Varying a minibinder against CbiX, one side chain at a time

The starting design is a 90-residue minibinder that sits against a mostly helical patch of the cobalamin biosynthesis protein CbiX from Motilimonas. All structures here are predicted, and every binding outcome is inferred from them rather than measured.

Target sequence: MKALLIAAHGSRNALANEELVNMTRAMVDESMLSQYDEVKAAFLELAQPSIEIAIAELIANGCHELVVLPYFLNSGVHVKKDIPGIIEKVETAYPELNIRLLTHIGASSEMKRLISDTAR

Starting binder: SEEEKREGAKQAKFAIRALIIIIMILESMIKKAANAKTEEEREKALSPESLKKLKKGLIKIMYVLLRGLSIALGGVSFSGEQAALDKLAQ

Computed backbone of the complex, before any changes:
């Protein structure tokens, strides 16, 4: 089973967290992520599930391959240290899981085009 | 040196955090088994293969923990504990 984890910071504003969860579900329902058997949003702080709990649940569901996308505009401590640190701990705890950490979404080559199109 | 002891403490702290992840995985497997409606679902949730993989990870983390603690404590030996882990790893 191959899974995508969209990893965000989390917000005290529950509606902000729900926006990400709802967008994720909509992309799945629209078959935009069909290469993945499961897609989950998870949070570093302030919202459930935590990234660690989400990964543990995916492992328990038979995940062999996990792709992690940091849902951050900029590379700060969370992108450079916190998320990689969680992945290192998971790899030590469950070496059978193949984890690929993607570059954060804000570093996508498509971001310049998205900004230009949105600001029209 | 104080630098070596600090690195040993960091390694031990890393191992403790990895142990928490193993506990989360085990908890997820137990929850799935407790909610199983058939014998087949229950066996999948707690399969010998899955438990073997989890045991492997736990043993590796224990080695990392003992190494980090030994260094952090100025070379304290955990040879008995390591020998026990060696037997479990076979």

The binder's first helix supplies most of the interface. At one end, its Phe14 and Arg17 lie against target Lys89. In the middle, its Ile21, Ile22 and Ile25 cover a largely nonpolar surface that includes target Ala56, Ile59, Val90, Ala93 and Tyr94. At the other end, its Lys32 reaches target Ala60 and Asn61. The binder's third helix adds contacts through Lys53 and Ile61.

Each mutation is made in the binder and compared with the parent, meaning the best design so far.

1. Phe14 rests against target Glu88, Lys89 and Thr92. Does F14Q impair predicted binding? Yes, severely. The mutant has no reliable placement on the target, so its contacts are unknown. Flexible, polar glutamine probably cannot replace the broad face of the ring.

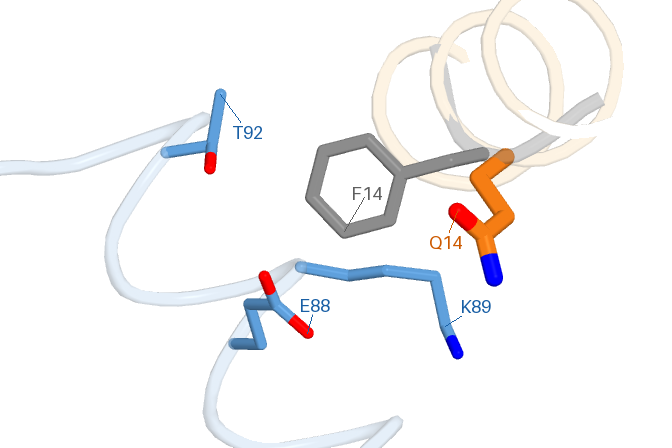
F14Q laid onto the parent's pose, with the old side chain in gray, the new one in orange and target Glu88, Lys89 and Thr92 in blue. Only one of the repeated predictions is pictured each time, with dashes for its possible hydrogen bonds; only those that persist from model to model count as bonds in the text.

2. Ile22 touches target Ala93. Is I22V an improvement over the parent? Yes, the predicted gain is large, and this mutant becomes the parent. Valine keeps the Ala93 contact, and binder Lys60 now meets target Thr92. Trimming one carbon may let the helices settle more snugly.

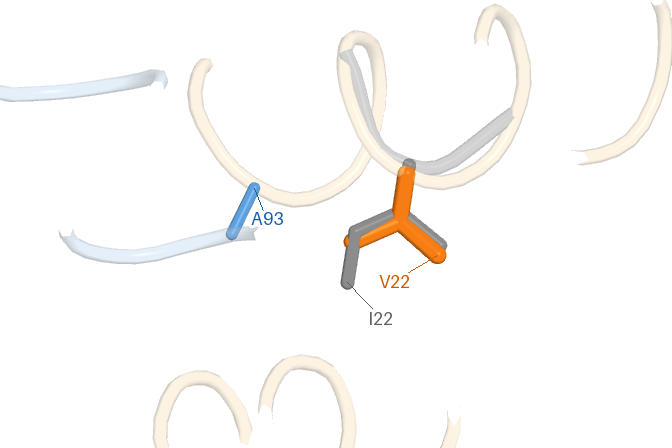
I22V beside target Ala93.

3. Were the binder to carry F14R, replacing the ring that lies on target Glu88, Lys89 and Thr92, how would it fare? Likely far worse than the parent. No convincing bound arrangement emerges. Arginine could in principle pair with Glu88, but it also brings positive charge near Lys89 and probably fits less well than the ring.

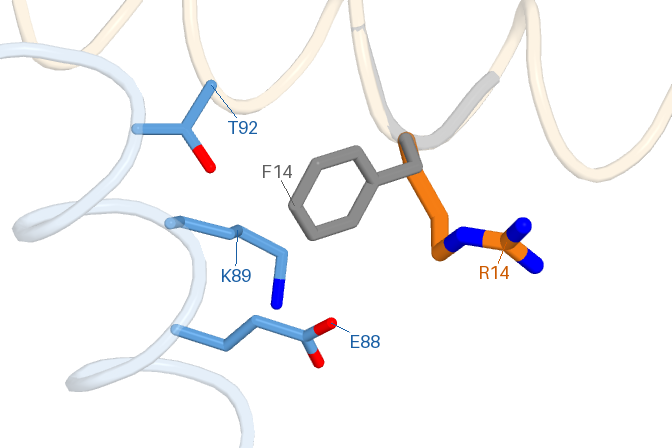
F14R overlaid on the parent's pose, with target Glu88, Lys89 and Thr92.

4. Met24 leans on target Glu52 and Ile53, so does predicted binding go down with M24R? Yes, it drops sharply, and the binder's position becomes uncertain. A nearby glutamate does not guarantee a salt bridge, and this spot may be too enclosed for a bulky charged group.

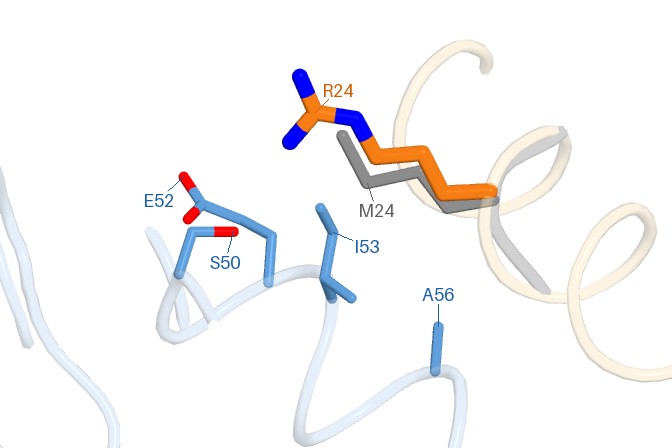
M24R on the parent's pose, near target Ser50, Glu52, Ile53 and Ala56.

5. Ile21 nestles among target Lys89, Val90 and Ala93. Does I21V weaken modelled binding? Yes, greatly. The mutant has no dependable docking position, which suggests that this parent needs isoleucine's extra reach in the middle of the interface.

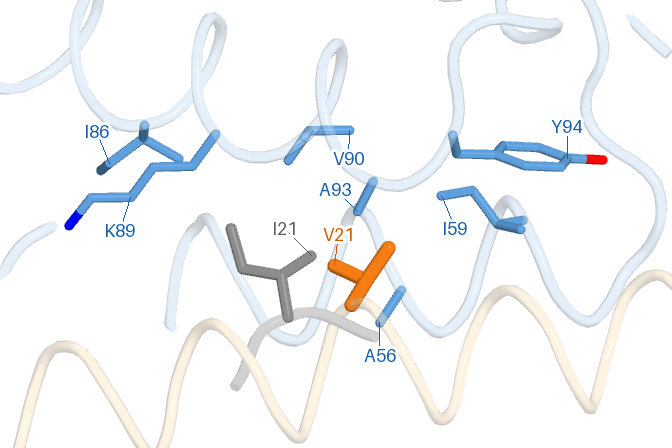
I21V with surrounding target residues, including Lys89, Val90, Ala93 and Tyr94.

6. Is F14M, which changes the side chain lying across target Glu88, Lys89 and Thr92, an improvement? No, it is predicted to be a long step backward, with no trustworthy model of the complex. Methionine is hydrophobic too, so the flat, rigid shape of phenylalanine seems to matter.

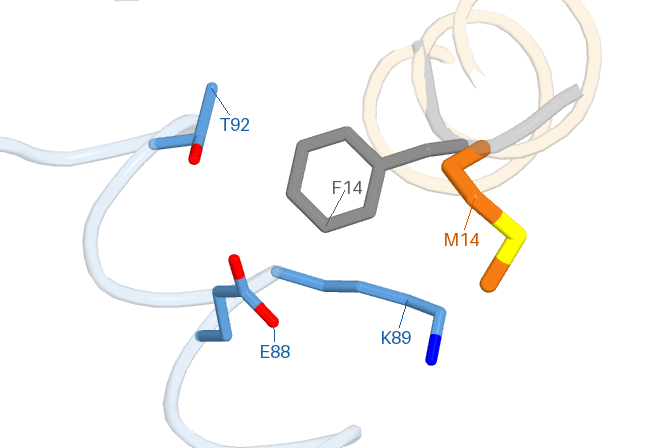
F14M superimposed on the parent's pose, beside target Glu88, Lys89 and Thr92.

7. Ser28 sits against target Glu57. How would a binder carrying S28A fare? Better than the parent, by prediction, so the mutation is carried forward. Alanine touches the same glutamate, and the contacts alone do not explain the gain. It may help that alanine favors a helix and has no hydroxyl to strip of water.

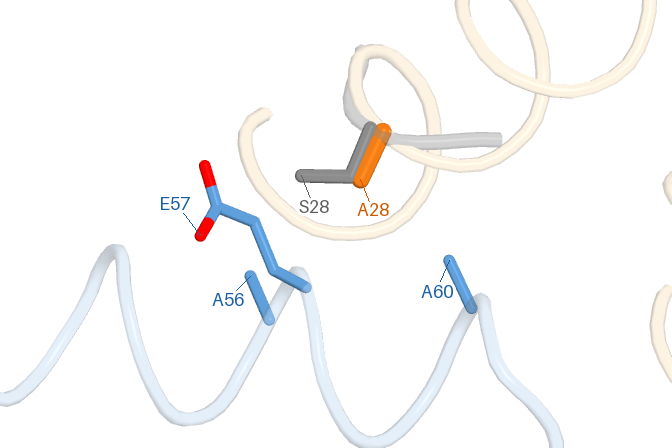
S28A with target Ala56, Glu57 and Ala60.

8. The parent now includes I22V and S28A, and its Phe14 still covers target Glu88, Lys89 and Thr92. If F14Q is introduced here, does computed binding go down? Yes, it falls steeply again. The binder finds no clear seat, so the gains elsewhere apparently cannot make up for the missing ring.

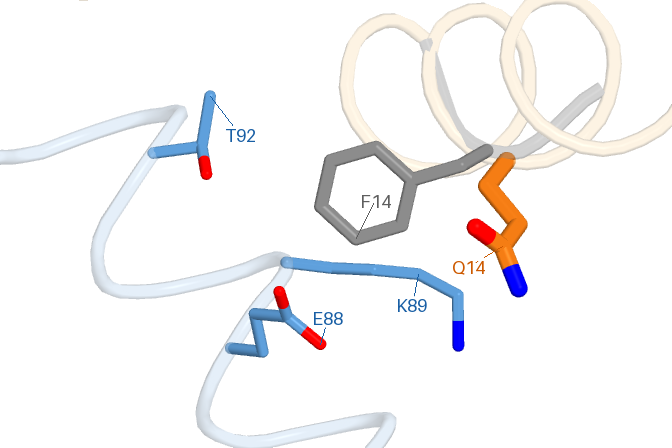
F14Q placed on the current parent's pose, with target Glu88, Lys89 and Thr92.

9. Arg17 lies alongside target Lys89. Does R17E impair predicted binding? No, it improves it, and this mutant takes over as parent. Glutamate stays against Lys89 and forms a salt bridge with it, while binder Ala18 loses touch with that lysine. Replacing like charges with opposite ones is the likely benefit.

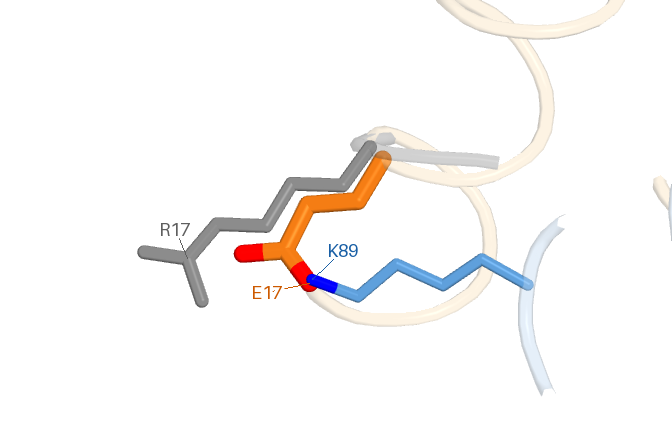
R17E next to target Lys89.

10. Ile25 fits against target Ala56, Ile59 and Tyr94. Is I25N an advance on the parent? No, it is a major predicted setback. The complex cannot be modelled with confidence, probably because a polar amide finds few hydrogen-bond partners on this greasy patch.

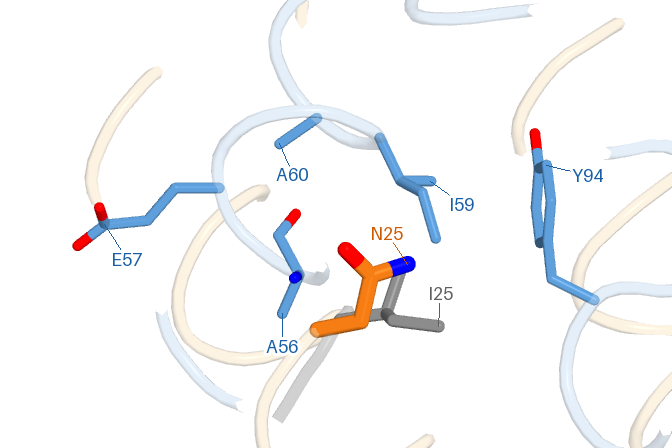
I25N on the parent's pose, among target Ala56, Glu57, Ile59, Ala60 and Tyr94.

11. In the parent, Ile61 on the third helix contacts target Ala93. Were the binder to carry I61S, how would it do? Likely better, and the mutation is kept. Serine only grazes target Thr92 and Ala93, so new contacts do not account for the result. Less bulk here may give the first helix room to sit well.

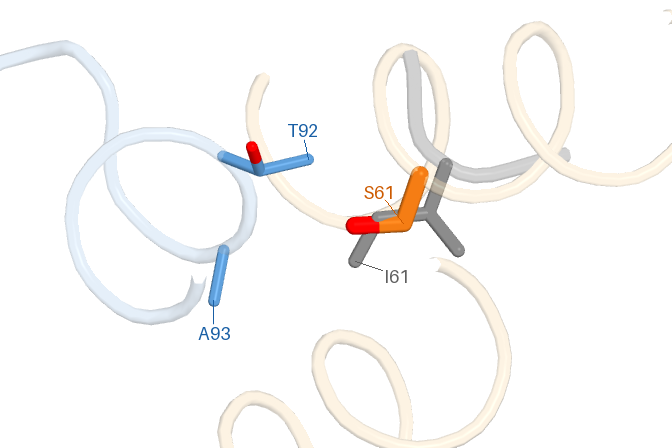
I61S near target Thr92 and Ala93.

12. Lys53 runs along target Tyr94 and Glu96, so does expected binding fall with K53R? No, it holds steady, and the parent keeps lysine. Arginine retains both neighbors and adds a hydrogen bond to Tyr94. At the rim of an interface, competition from water may leave such a bond worth little.

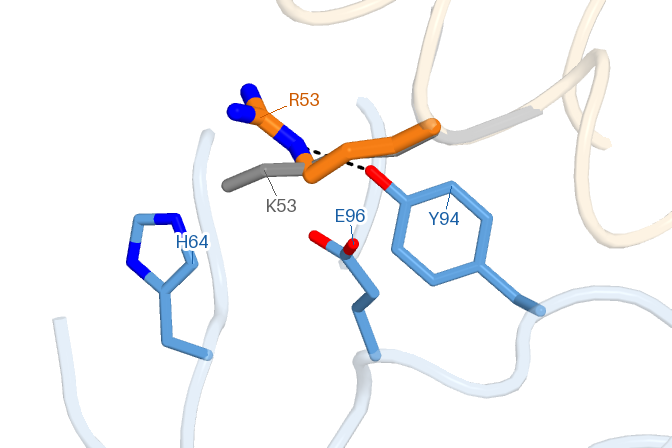
K53R with target His64, Tyr94 and Glu96.

13. Ile21 now touches target Glu52 as well as Lys89, Val90 and Ala93. Does I21V impair predicted binding in this parent? No, it is left intact, though the mutation is not adopted. Valine reaches only Val90 and Ala93. The same change was very costly in mutant 5, so S28A, R17E and I61S may between them have made the interface more forgiving.

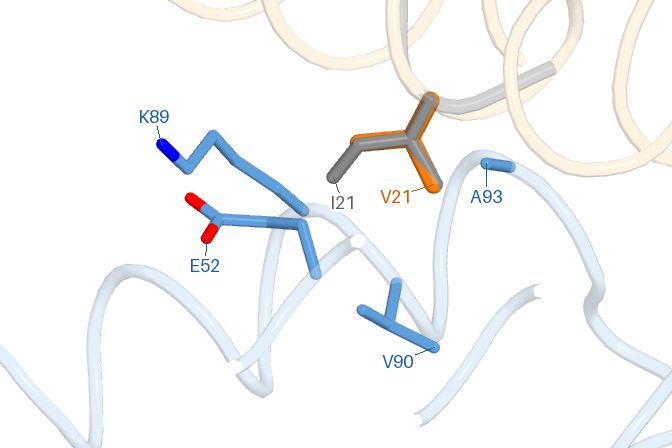
I21V among target Glu52, Lys89, Val90 and Ala93.

14. Ala18 is tucked against target Thr92. Is A18R an improvement? No, it is computed to be far worse. Arginine forms a salt bridge with target Glu88, presses on Lys89 and Thr92, and hydrogen-bonds to Thr92, but binder Phe14 loses its contacts with those same residues. The long side chain appears to displace a more valuable neighbor.

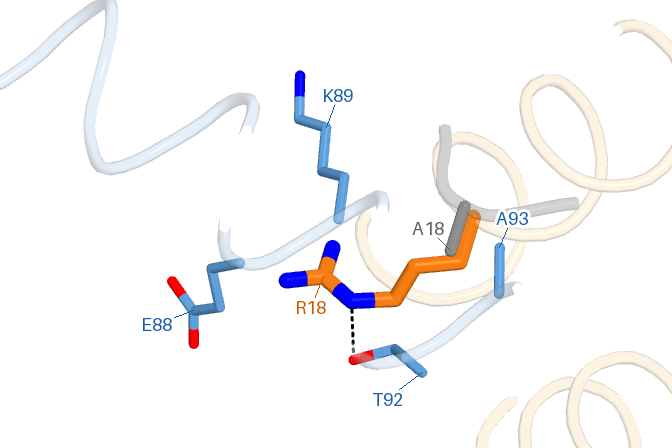
A18R with target Glu88, Lys89, Thr92 and Ala93.

15. Leu58 only brushes target Ala93. How would L58I fare against the parent? Likely on par, so leucine stays. Isoleucine is just as marginal, and although binder Lys60 picks up a contact with target Pro95, position 58 seems too peripheral for this mild swap to matter.

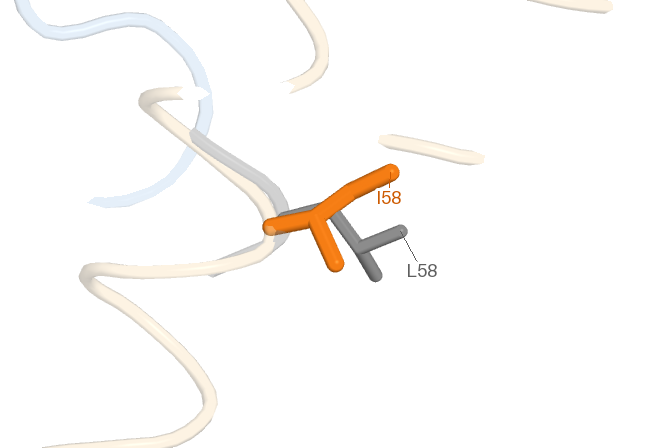
L58I, with no target residue near enough to be drawn.

16. Lys32 touches target Asn61 and hydrogen-bonds to it. If K32F is introduced, does modelled binding go down? No, it stays about level, and the parent is unchanged. The ring gives up the hydrogen bond and lies on target Ala60 and Asn61, perhaps a roughly even trade.

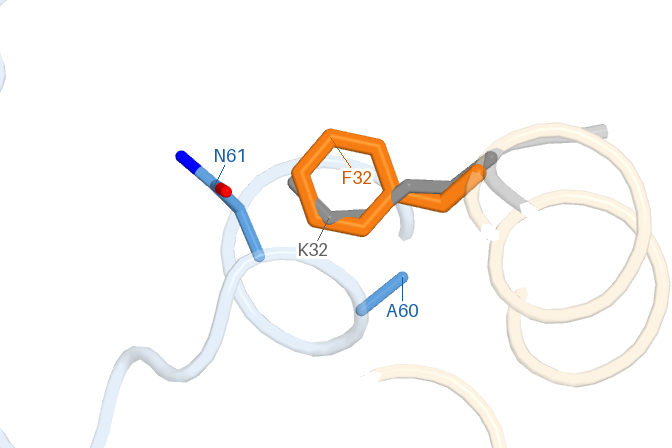
K32F beside target Ala60 and Asn61.

17. Does I21L, at the position touching target Glu52, Lys89, Val90 and Ala93, harm predicted binding? No, it is about the same, and isoleucine is retained. Leucine keeps all those neighbors except Glu52, while binder Ala28 parts from target Glu57. This parent seems to tolerate some variety of aliphatic shape here.

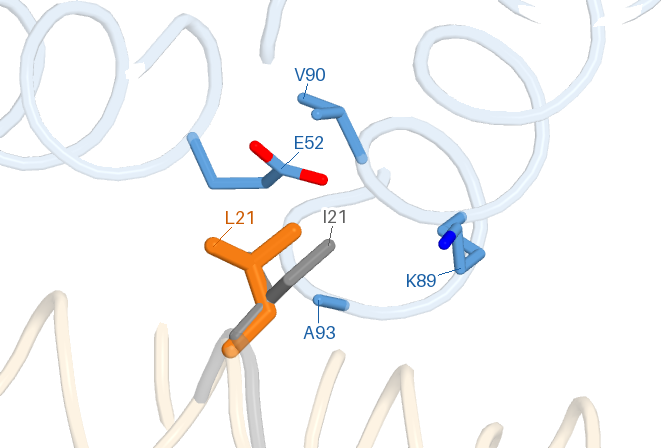
I21L with target Glu52, Lys89, Val90 and Ala93.

18. Is F14W, which enlarges the ring facing target Glu88, Lys89 and Thr92, better than the parent? No, the prediction is a step backward. Tryptophan does stay against the same residues, so the contacts offer no clear cause. An aromatic face probably suits the site, with the larger ring fitting less neatly.

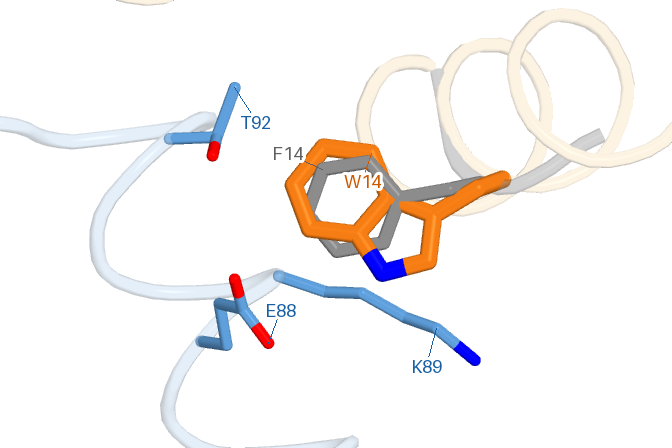
F14W against target Glu88, Lys89 and Thr92.

19. Were the binder to carry K32Q, replacing the lysine that hydrogen-bonds to target Asn61, how would it fare? Likely on par with the parent, which stays in place. Glutamine also hydrogen-bonds to Asn61 and touches both it and Ala60. With lysine, phenylalanine and glutamine performing alike, this end of the helix appears permissive.

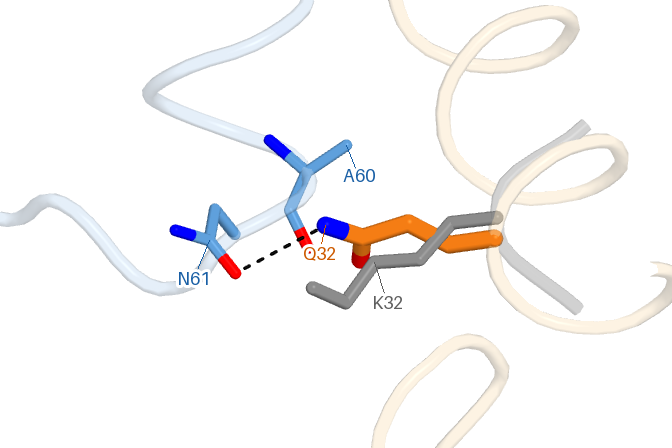
K32Q next to target Ala60 and Asn61.

The best design overall is mutant 11, which carries R17E, I22V, S28A and I61S and is predicted to bind far better than the start.

Final binder: SEEEKREGAKQAKFAIEALIIVIMILEAMIKKAANAKTEEEREKALSPESLKKLKKGLIKSMYVLLRGLSIALGGVSFSGEQAALDKLAQ

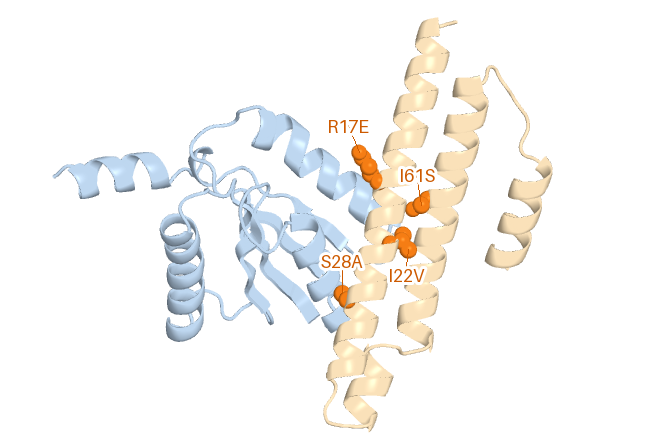
The final complex, with the target in pale blue, the binder in pale orange and the side chains that differ from the start as orange spheres.

So what does this target want from a binder? The predictions favor a helix with a hydrophobic face built on binder positions 14, 21, 24 and 25. Phenylalanine is the best residue tried at 14, across target Glu88, Lys89 and Thr92: tryptophan is worse, and glutamine, arginine and methionine are far worse. Isoleucine at 25 suits the patch formed by target Ala56, Ile59 and Tyr94, and methionine is much preferred to arginine at 24. At 21, isoleucine is the safest choice, although valine and leucine match it in the final background.

Around that core, the predictions favor glutamate at binder position 17 to pair with target Lys89, along with compact side chains: valine at 22, alanine at 18 and 28, and serine at 61. Binder positions 32, 53 and 58 accept the substitutions tried with little predicted effect.

The models argue against putting polar or charged groups at 14, 24 or 25, and against a long side chain at 18 that crowds Phe14. An added salt bridge or hydrogen bond is no assurance of better predicted binding, least of all when it costs the packing of that ring.